Mutating a nanobody against a WGR domain-containing protein

The target was a WGR domain-containing protein from Candidatus Bandiella numerosa, and the sequence used may represent just one domain of it.

Target sequence: MTNSLKYKAKYSSALPVIQSHLWKRYYFESKDRYYIVILQQDLFHEWSIIKCYGGKDNKLGNLIIQSCDSYDEAINEIEEIKKTRKAHKYVLKYRK

Starting nanobody sequence: QVQLVESGGGLVQTGDSLRLSCAASGRTSDIYMMGWFRQAPGKERELVAAIYWSSGTTYYADFAKGRFTISRDNAKNMLYLRMSSLKPEDTAVYYCAAEVVIRSPEPPGLVTYWGQGTQVTVSS

The target's site combined strand residues, including Arg25, Tyr34, Gln40, Asp42, Glu46, Ile50, Cys52, Leu63 and Ile65, with loop residues such as Leu43, Phe44 and Gly61. The starting nanobody gathered several side chains around Leu43 and Phe44, while its CDR3 lay across the strands. Numbering runs sequentially along each chain and follows no antibody scheme.

All structures and outcomes here were computed, and none was tested in the laboratory. Each trial mutated the template, meaning the best nanobody so far, and was compared with it.

1. The CDR3 mutation p.Pro108Ala gave a predicted gain. Proline had packed against target Tyr27 and Ile36, with a backbone hydrogen bond to Arg25, whereas alanine only grazed Arg25, Ile38 and Gln40. Thinner contact does not explain a gain, but removing the ring may have let the loop resettle: binder Arg103 now hydrogen-bonded to the backbone of target Gly61. This variant became the template.

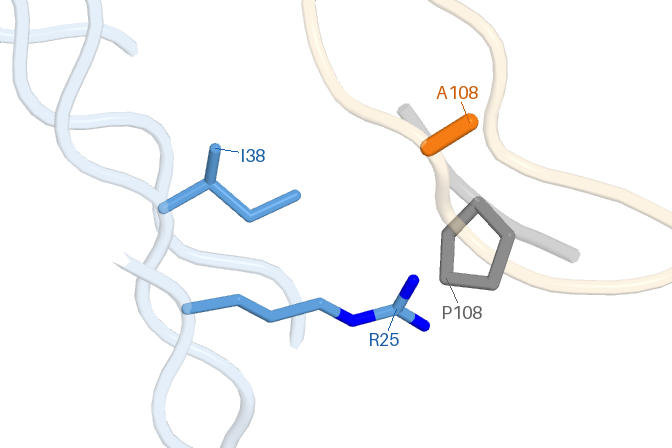
The p.Pro108Ala site near target Arg25 and Ile38, with the old binder laid onto the new pose, the old side chain gray, the new one orange and target residues blue. Here and below, any dashes link polar atoms that lie close in one sampled model; the text goes by what most predictions agree on, which may be fewer bonds.

2. In CDR3, p.Leu110Ser was predicted to be deleterious. Leucine had rested on target Gln40, Asp42 and Ile50 and formed a backbone hydrogen bond to Gln40. The serine variant could not be placed reliably on the target, suggesting that a small polar side chain could not replace this hydrophobic anchor. Leucine stayed.

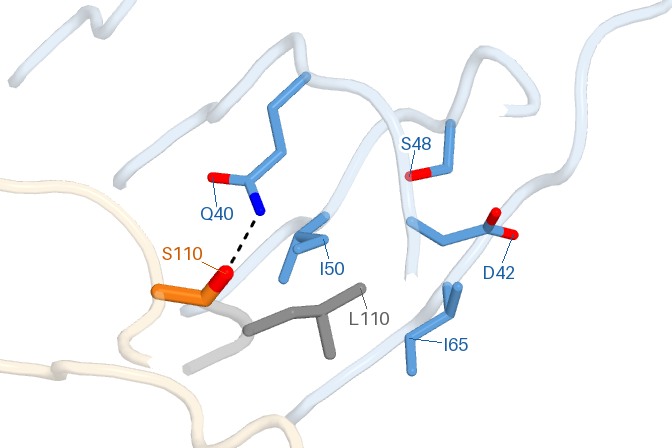
The p.Leu110Ser site with target Gln40, Asp42 and Ile50.

3. A predicted gain followed p.Met33Gln in CDR1. Methionine had simply packed against target Asp42 and Leu43. Glutamine kept that packing, reached Phe44, and hydrogen-bonded to Asp42 and the Leu43 backbone, although binder Tyr52 and Glu99 lost their bonds to those partners. An amide of similar length probably suited this partly polar spot better, and Gln33 was carried forward.

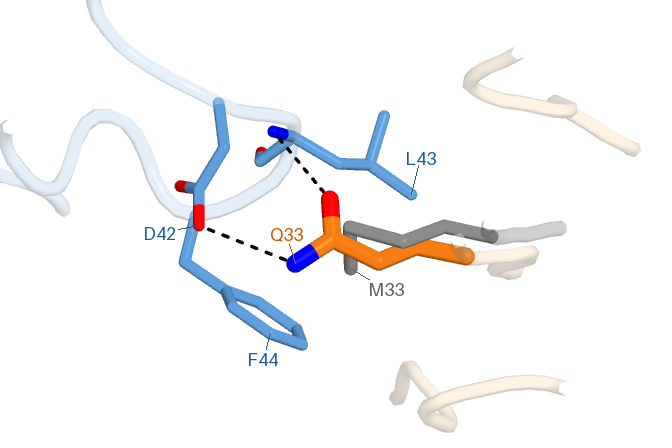
The p.Met33Gln site with target Asp42, Leu43 and Phe44.

4. The combination p.Thr57Ser/p.Glu99Leu/p.Val101Ala/p.Pro107Gln was predicted to be beneficial. In CDR3, Leu99 packed on target Asp42 as well as Leu43, plausibly helping by removing a negative charge near the aspartate. Ala101 kept valine's contact with target Leu63, while Ser57 in CDR2 and Gln107 touched less than their predecessors. Binder Arg103 formed a backbone-to-backbone hydrogen bond with target Gly61, Pro105 met target Tyr34, and the Ala108 backbone bonded to target Arg25. No single mutation could be credited, and all four entered the template.

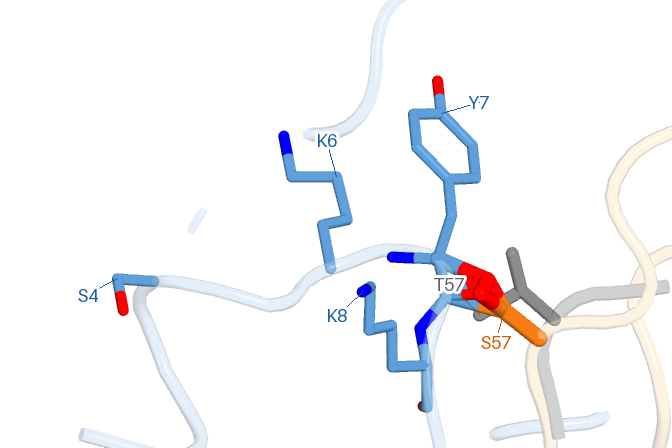
The p.Thr57Ser site with target Lys6, Tyr7 and Lys8.

5. The CDR2 mutation p.Tyr52Phe was predicted to be neutral. Phenylalanine preserved the packing on target Phe44 and added Tyr7, so the tyrosine hydroxyl appeared dispensable. The template kept tyrosine.

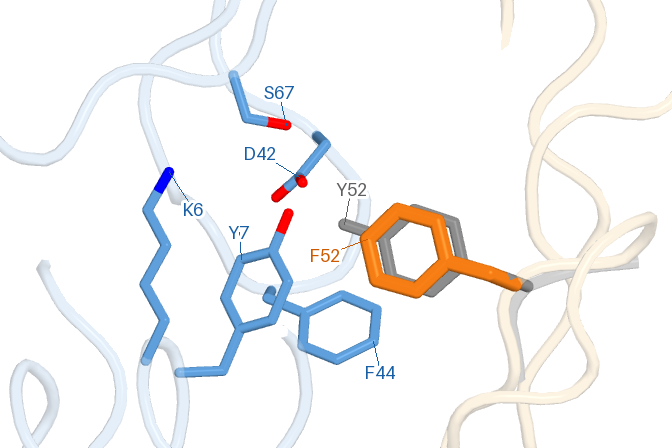
The p.Tyr52Phe site with target Tyr7, Asp42 and Phe44.

6. With p.Tyr52Asn/p.Ser57Gly/p.Ala97Trp came a predicted loss. Trp97 in CDR3 packed on target Leu43, which alanine had only brushed, but neither Asn52 nor Gly57 held a consistent contact. Losing the ring against target Phe44 was one possible cost, and crowding by tryptophan another. None was kept.

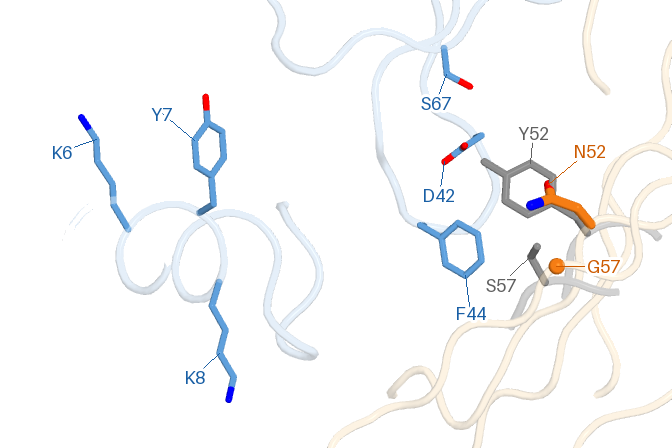
The p.Tyr52Asn/p.Ser57Gly sites with target Lys6, Tyr7 and Phe44.

7. For p.Ser55Gly/p.Arg103Leu/p.Gly109Lys, the outcome was a large predicted loss. Leu103 packed on target Cys52 and Leu63 but lacked arginine's backbone bond to Gly61. Positions 55 and 109 made only glancing contact before and after. A disturbed CDR3 path may have been responsible, since binder Ala101 and Ala108 also left target Leu63 and Cys52, respectively. The set was discarded.

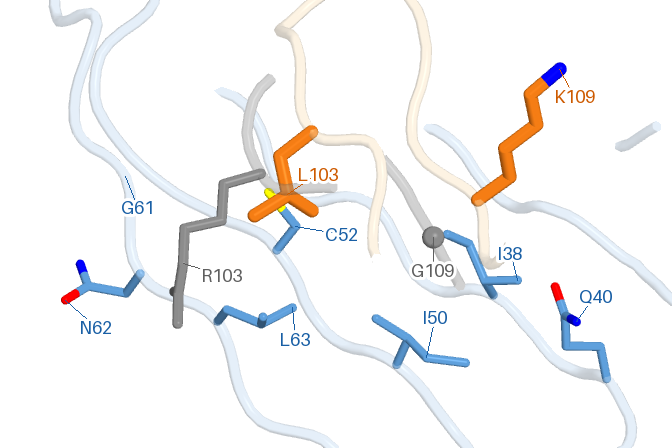
The p.Arg103Leu/p.Gly109Lys sites with target Gln40, Cys52, Gly61 and Leu63.

8. Introducing p.Gly56Phe in CDR2 made no predicted difference. The new ring packed against target Tyr7, which glycine had scarcely reached, but this peripheral contact apparently added little. Glycine remained.

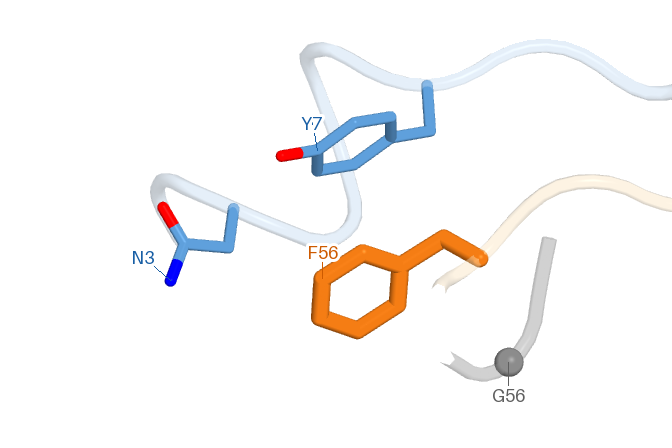
The p.Gly56Phe site with target Asn3 and Tyr7.

9. The set p.Ser57Thr/p.Leu99Glu/p.Glu106Ala/p.Gln107Pro was predicted to be deleterious. It reversed most of trial 4, while position 106 lacked stable contact either way. Thr57 regained target Lys8 and Pro107 only skimmed target Arg25. Glu99 kept target Leu43 but lost Asp42, and the backbone bond between binder Arg103 and target Gly61 disappeared. This fitted a preference for leucine at 99 without isolating it, and the template stood.

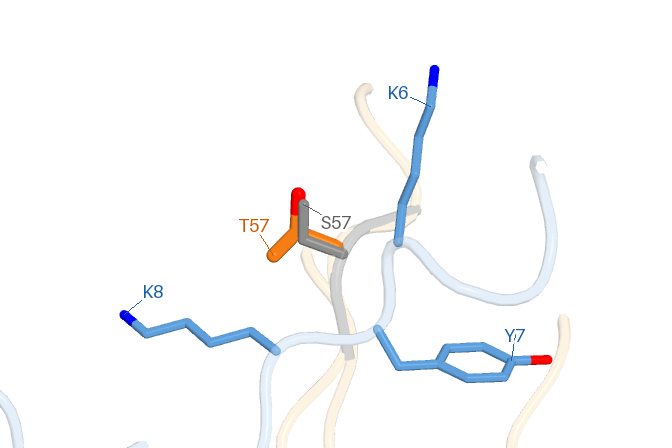
The p.Ser57Thr site with target Lys6, Tyr7 and Lys8.

10. A neutral outcome was predicted for p.Tyr59Ile in CDR2. Isoleucine gave up target Leu15 but still packed on Lys10 and Phe44, suggesting that a nonaromatic hydrophobic side chain could serve here. Tyrosine was retained.

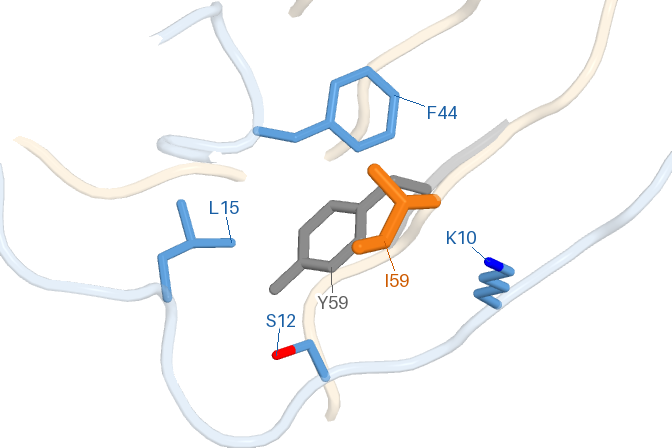
The p.Tyr59Ile site with target Lys10, Leu15 and Phe44.

11. Combining p.Tyr32Glu/p.Tyr52Phe/p.Arg103Gln produced a large predicted loss. The pose shifted, and although Glu32 in CDR1 still met target Ile65 and Gln103 still met target Leu63, the backbone bond to Gly61 was gone. Phe52 had been neutral alone, so suspicion fell on the new charge beside Ile65, the removal of arginine, or both. The template was unchanged.

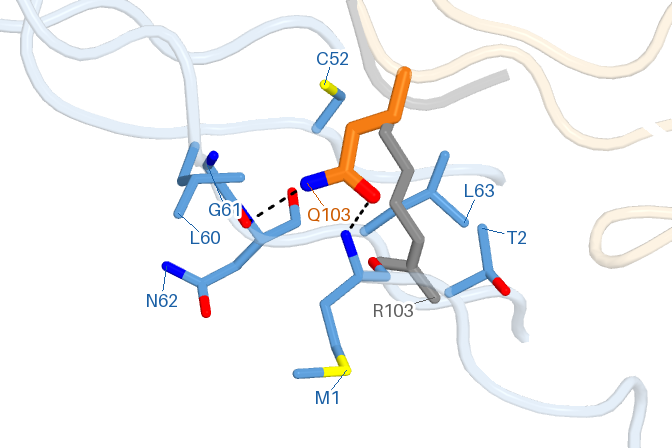
The p.Arg103Gln site with target Leu60, Gly61 and Leu63.

12. The mutations p.Tyr52Lys/p.Ile102Leu/p.Val111His together yielded a predicted gain. Lys52 packed on target Phe44, as tyrosine had, and added a salt bridge to Glu46. In CDR3, position 102 still only brushed target Leu63 and position 111 had no lasting contact. Lysine's hydrocarbon stem and charged tip offered a plausible explanation, but the pose also shifted and lysine was not tested alone. All three joined the template.

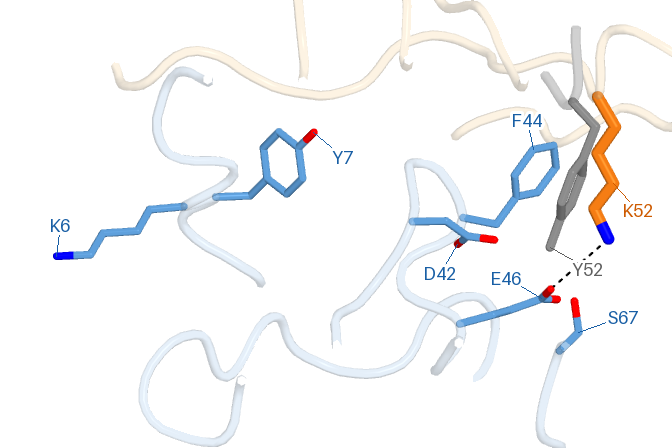
The p.Tyr52Lys site with target Asp42, Phe44 and Glu46.

13. In CDR3, p.Ser104Arg was predicted to be neutral. Like serine, arginine made only slight contact with target Lys59 and Leu60, so its extra length seemed to find no partner. Serine stayed.

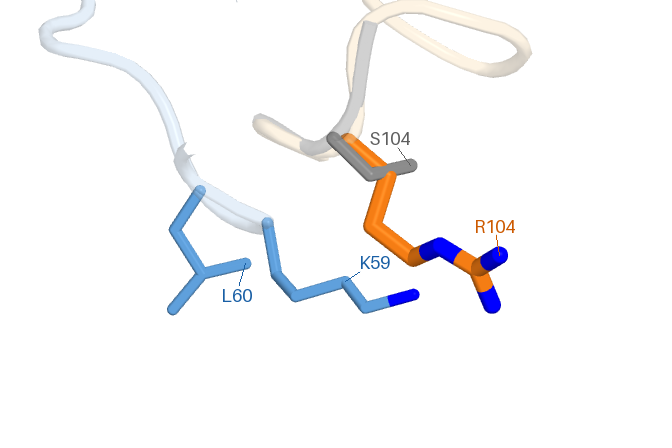
The p.Ser104Arg site with target Lys59 and Leu60.

14. The conservative mutation p.Leu99Ile brought a predicted loss. Isoleucine held target Leu43 but not Asp42, and binder Arg103 lost its backbone bond to target Gly61, despite new packing elsewhere. Branching next to the backbone may have altered the base of CDR3, implying that shape mattered as well as hydrophobicity. Leucine was kept.

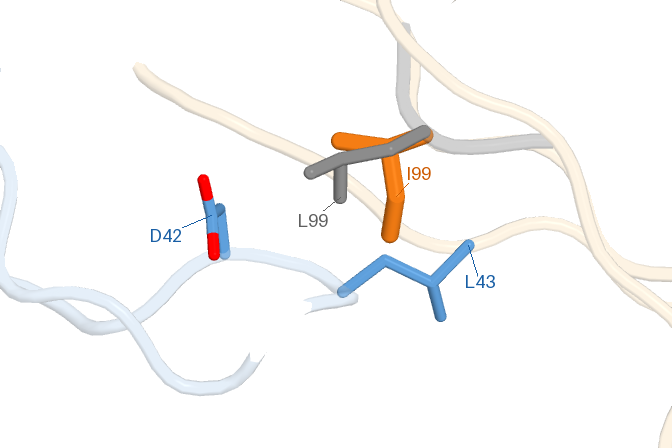
The p.Leu99Ile site with target Asp42 and Leu43.

15. The trio p.Lys52Glu/p.Leu110Ile/p.Thr112Ser was predicted to be strongly deleterious. Glu52 lost the packing on target Phe44 and the bridge to Glu46, and put a negative charge near Asp42. Ile110 packed on target Ile50 and Ile65 but let go of Gln40, while position 112 remained without steady contact. The pose shifted, and either charge repulsion or the altered anchor could have contributed. The variant was dropped.

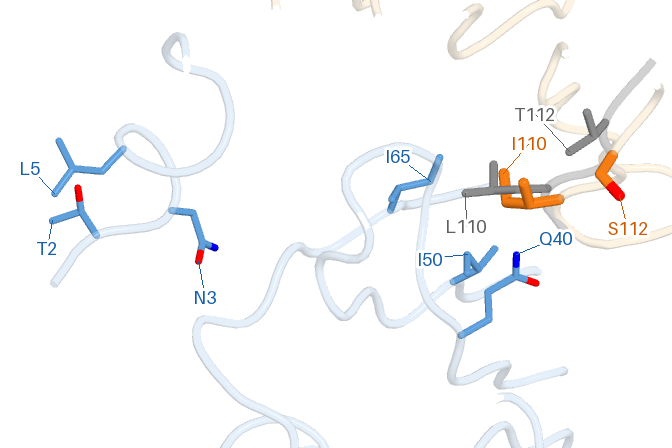
The p.Leu110Ile/p.Thr112Ser sites with target Gln40, Ile50 and Ile65.

16. A predicted loss accompanied p.Pro105Gly in CDR3. Proline had packed on target Tyr34 and hydrogen-bonded through its backbone to Arg25, whereas glycine merely grazed Arg25 and Ile36. Binder Arg103 still bonded to target Gly61, but no longer backbone to backbone. The ring probably supplied both packing and rigidity, and it was retained.

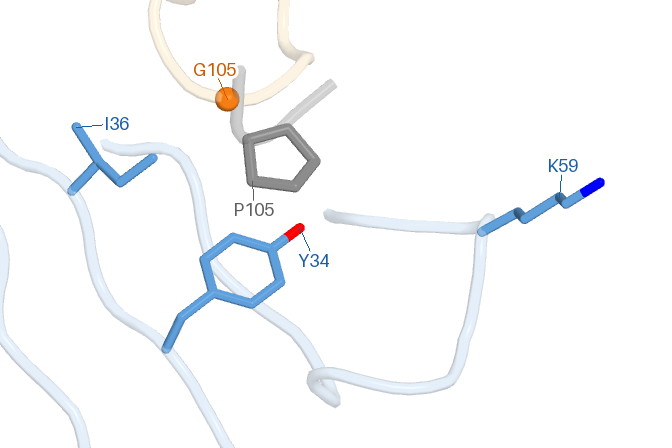
The p.Pro105Gly site with target Tyr34, Ile36 and Lys59.

17. The single mutation p.Leu110Arg caused a large predicted loss. Arginine still packed on target Gln40 and Ile50, but the backbone bond to Gln40 gave way to a bond with the Gln41 backbone. A long, charged side chain was presumably costly to accommodate against Ile50, and leucine remained.

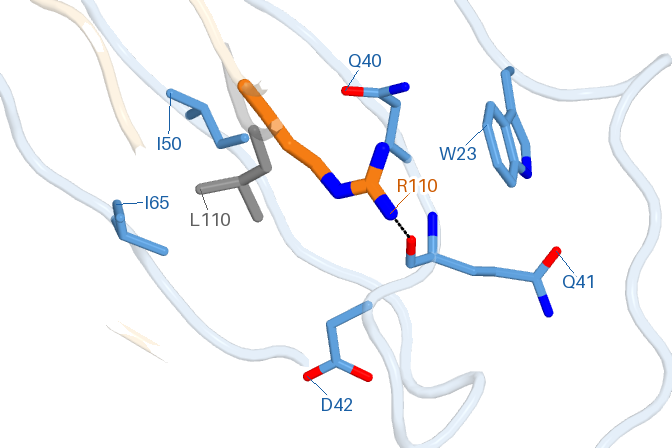
The p.Leu110Arg site with target Gln40, Gln41 and Ile50.

18. The mutation p.Ala108Val was predicted to be deleterious. Valine added packing on target Ile36 and Ile38 to that on Cys52, yet lost the backbone bond to Arg25, and binder Arg103 lost its own to target Gly61. Together with proline's earlier showing, this suggested that extra bulk here kept the loop from seating well. Alanine stayed.

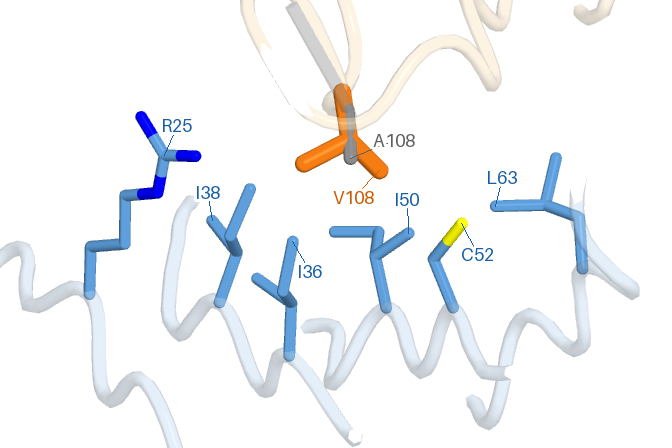
The p.Ala108Val site with target Arg25, Ile36, Ile38 and Cys52.

19. With p.Tyr32Ala/p.Ser57Asp/p.Leu99Gly/p.Gly109Gln, a large loss was predicted. Ala32 and Gly99 kept only traces of the packing on target Ile65 and Leu43, respectively. Asp57 had no stable partner, and Gln109 brushed target Arg25 and Lys96. The bridge to target Glu46 and the backbone bond to Gly61 also vanished. The damage was too widespread to assign to one mutation, and none was adopted.

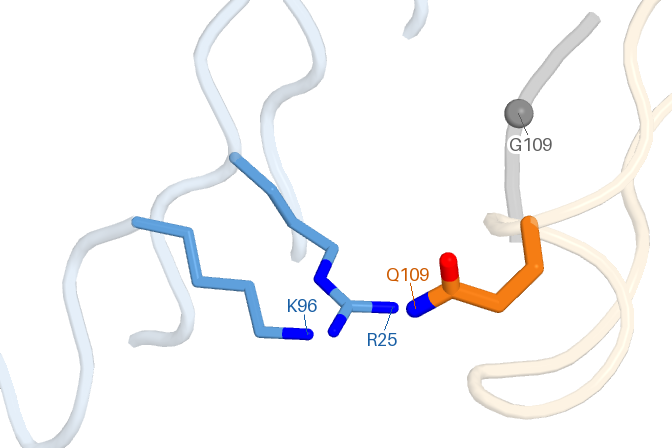
The p.Gly109Gln site near target Arg25 and Lys96, with the old binder laid onto the new pose.

The best design overall came from trial 12 and carried p.Met33Gln/p.Tyr52Lys/p.Thr57Ser/p.Glu99Leu/p.Val101Ala/p.Ile102Leu/p.Pro107Gln/p.Pro108Ala/p.Val111His. It showed a large predicted gain over the starting nanobody, with a confidently modelled interface.

Final nanobody sequence: QVQLVESGGGLVQTGDSLRLSCAASGRTSDIYQMGWFRQAPGKERELVAAIKWSSGSTYYADFAKGRFTISRDNAKNMLYLRMSSLKPEDTAVYYCAALVALRSPEQAGLHTYWGQGTQVTVSS

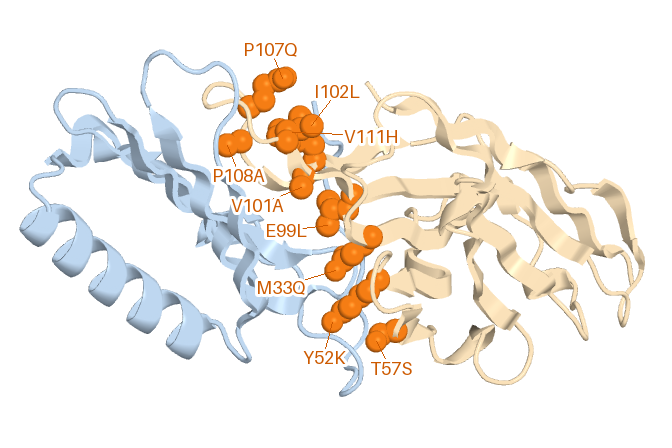
The whole final complex, with the target pale blue, the binder pale orange and side chains that differ from the start as orange spheres.

Around target Asp42, Leu43 and Phe44, the predictions favored hydrophobic cover with well-placed polar groups. Binder Phe37, Ala50, Tyr59 and Leu99 supplied the cover, and isoleucine was tolerated at 59 but not at 99. Glutamine at 33 added hydrogen bonds. Lysine at 52 packed on Phe44 while pairing with target Glu46, though its benefit was seen only in combination.

Across the strands, the predictions favored a CDR3 that could make backbone hydrogen bonds to target Arg25, Gln40 and Gly61. That meant proline at 105 against target Tyr34, a small alanine at 108, and leucine at 110 against target Ile50. Arg103, and Tyr32 against target Ile65, also appeared worth keeping, although they were only ever replaced alongside other residues.

The predictions argued against serine or arginine at 110, bulk at 108, glycine at 105 and, less directly, acidic residues at 52 or 99 near target Asp42. Larger side chains at 56 and 104 brought no predicted benefit, and added packing did not pay when it came at the expense of the CDR3 backbone bonds.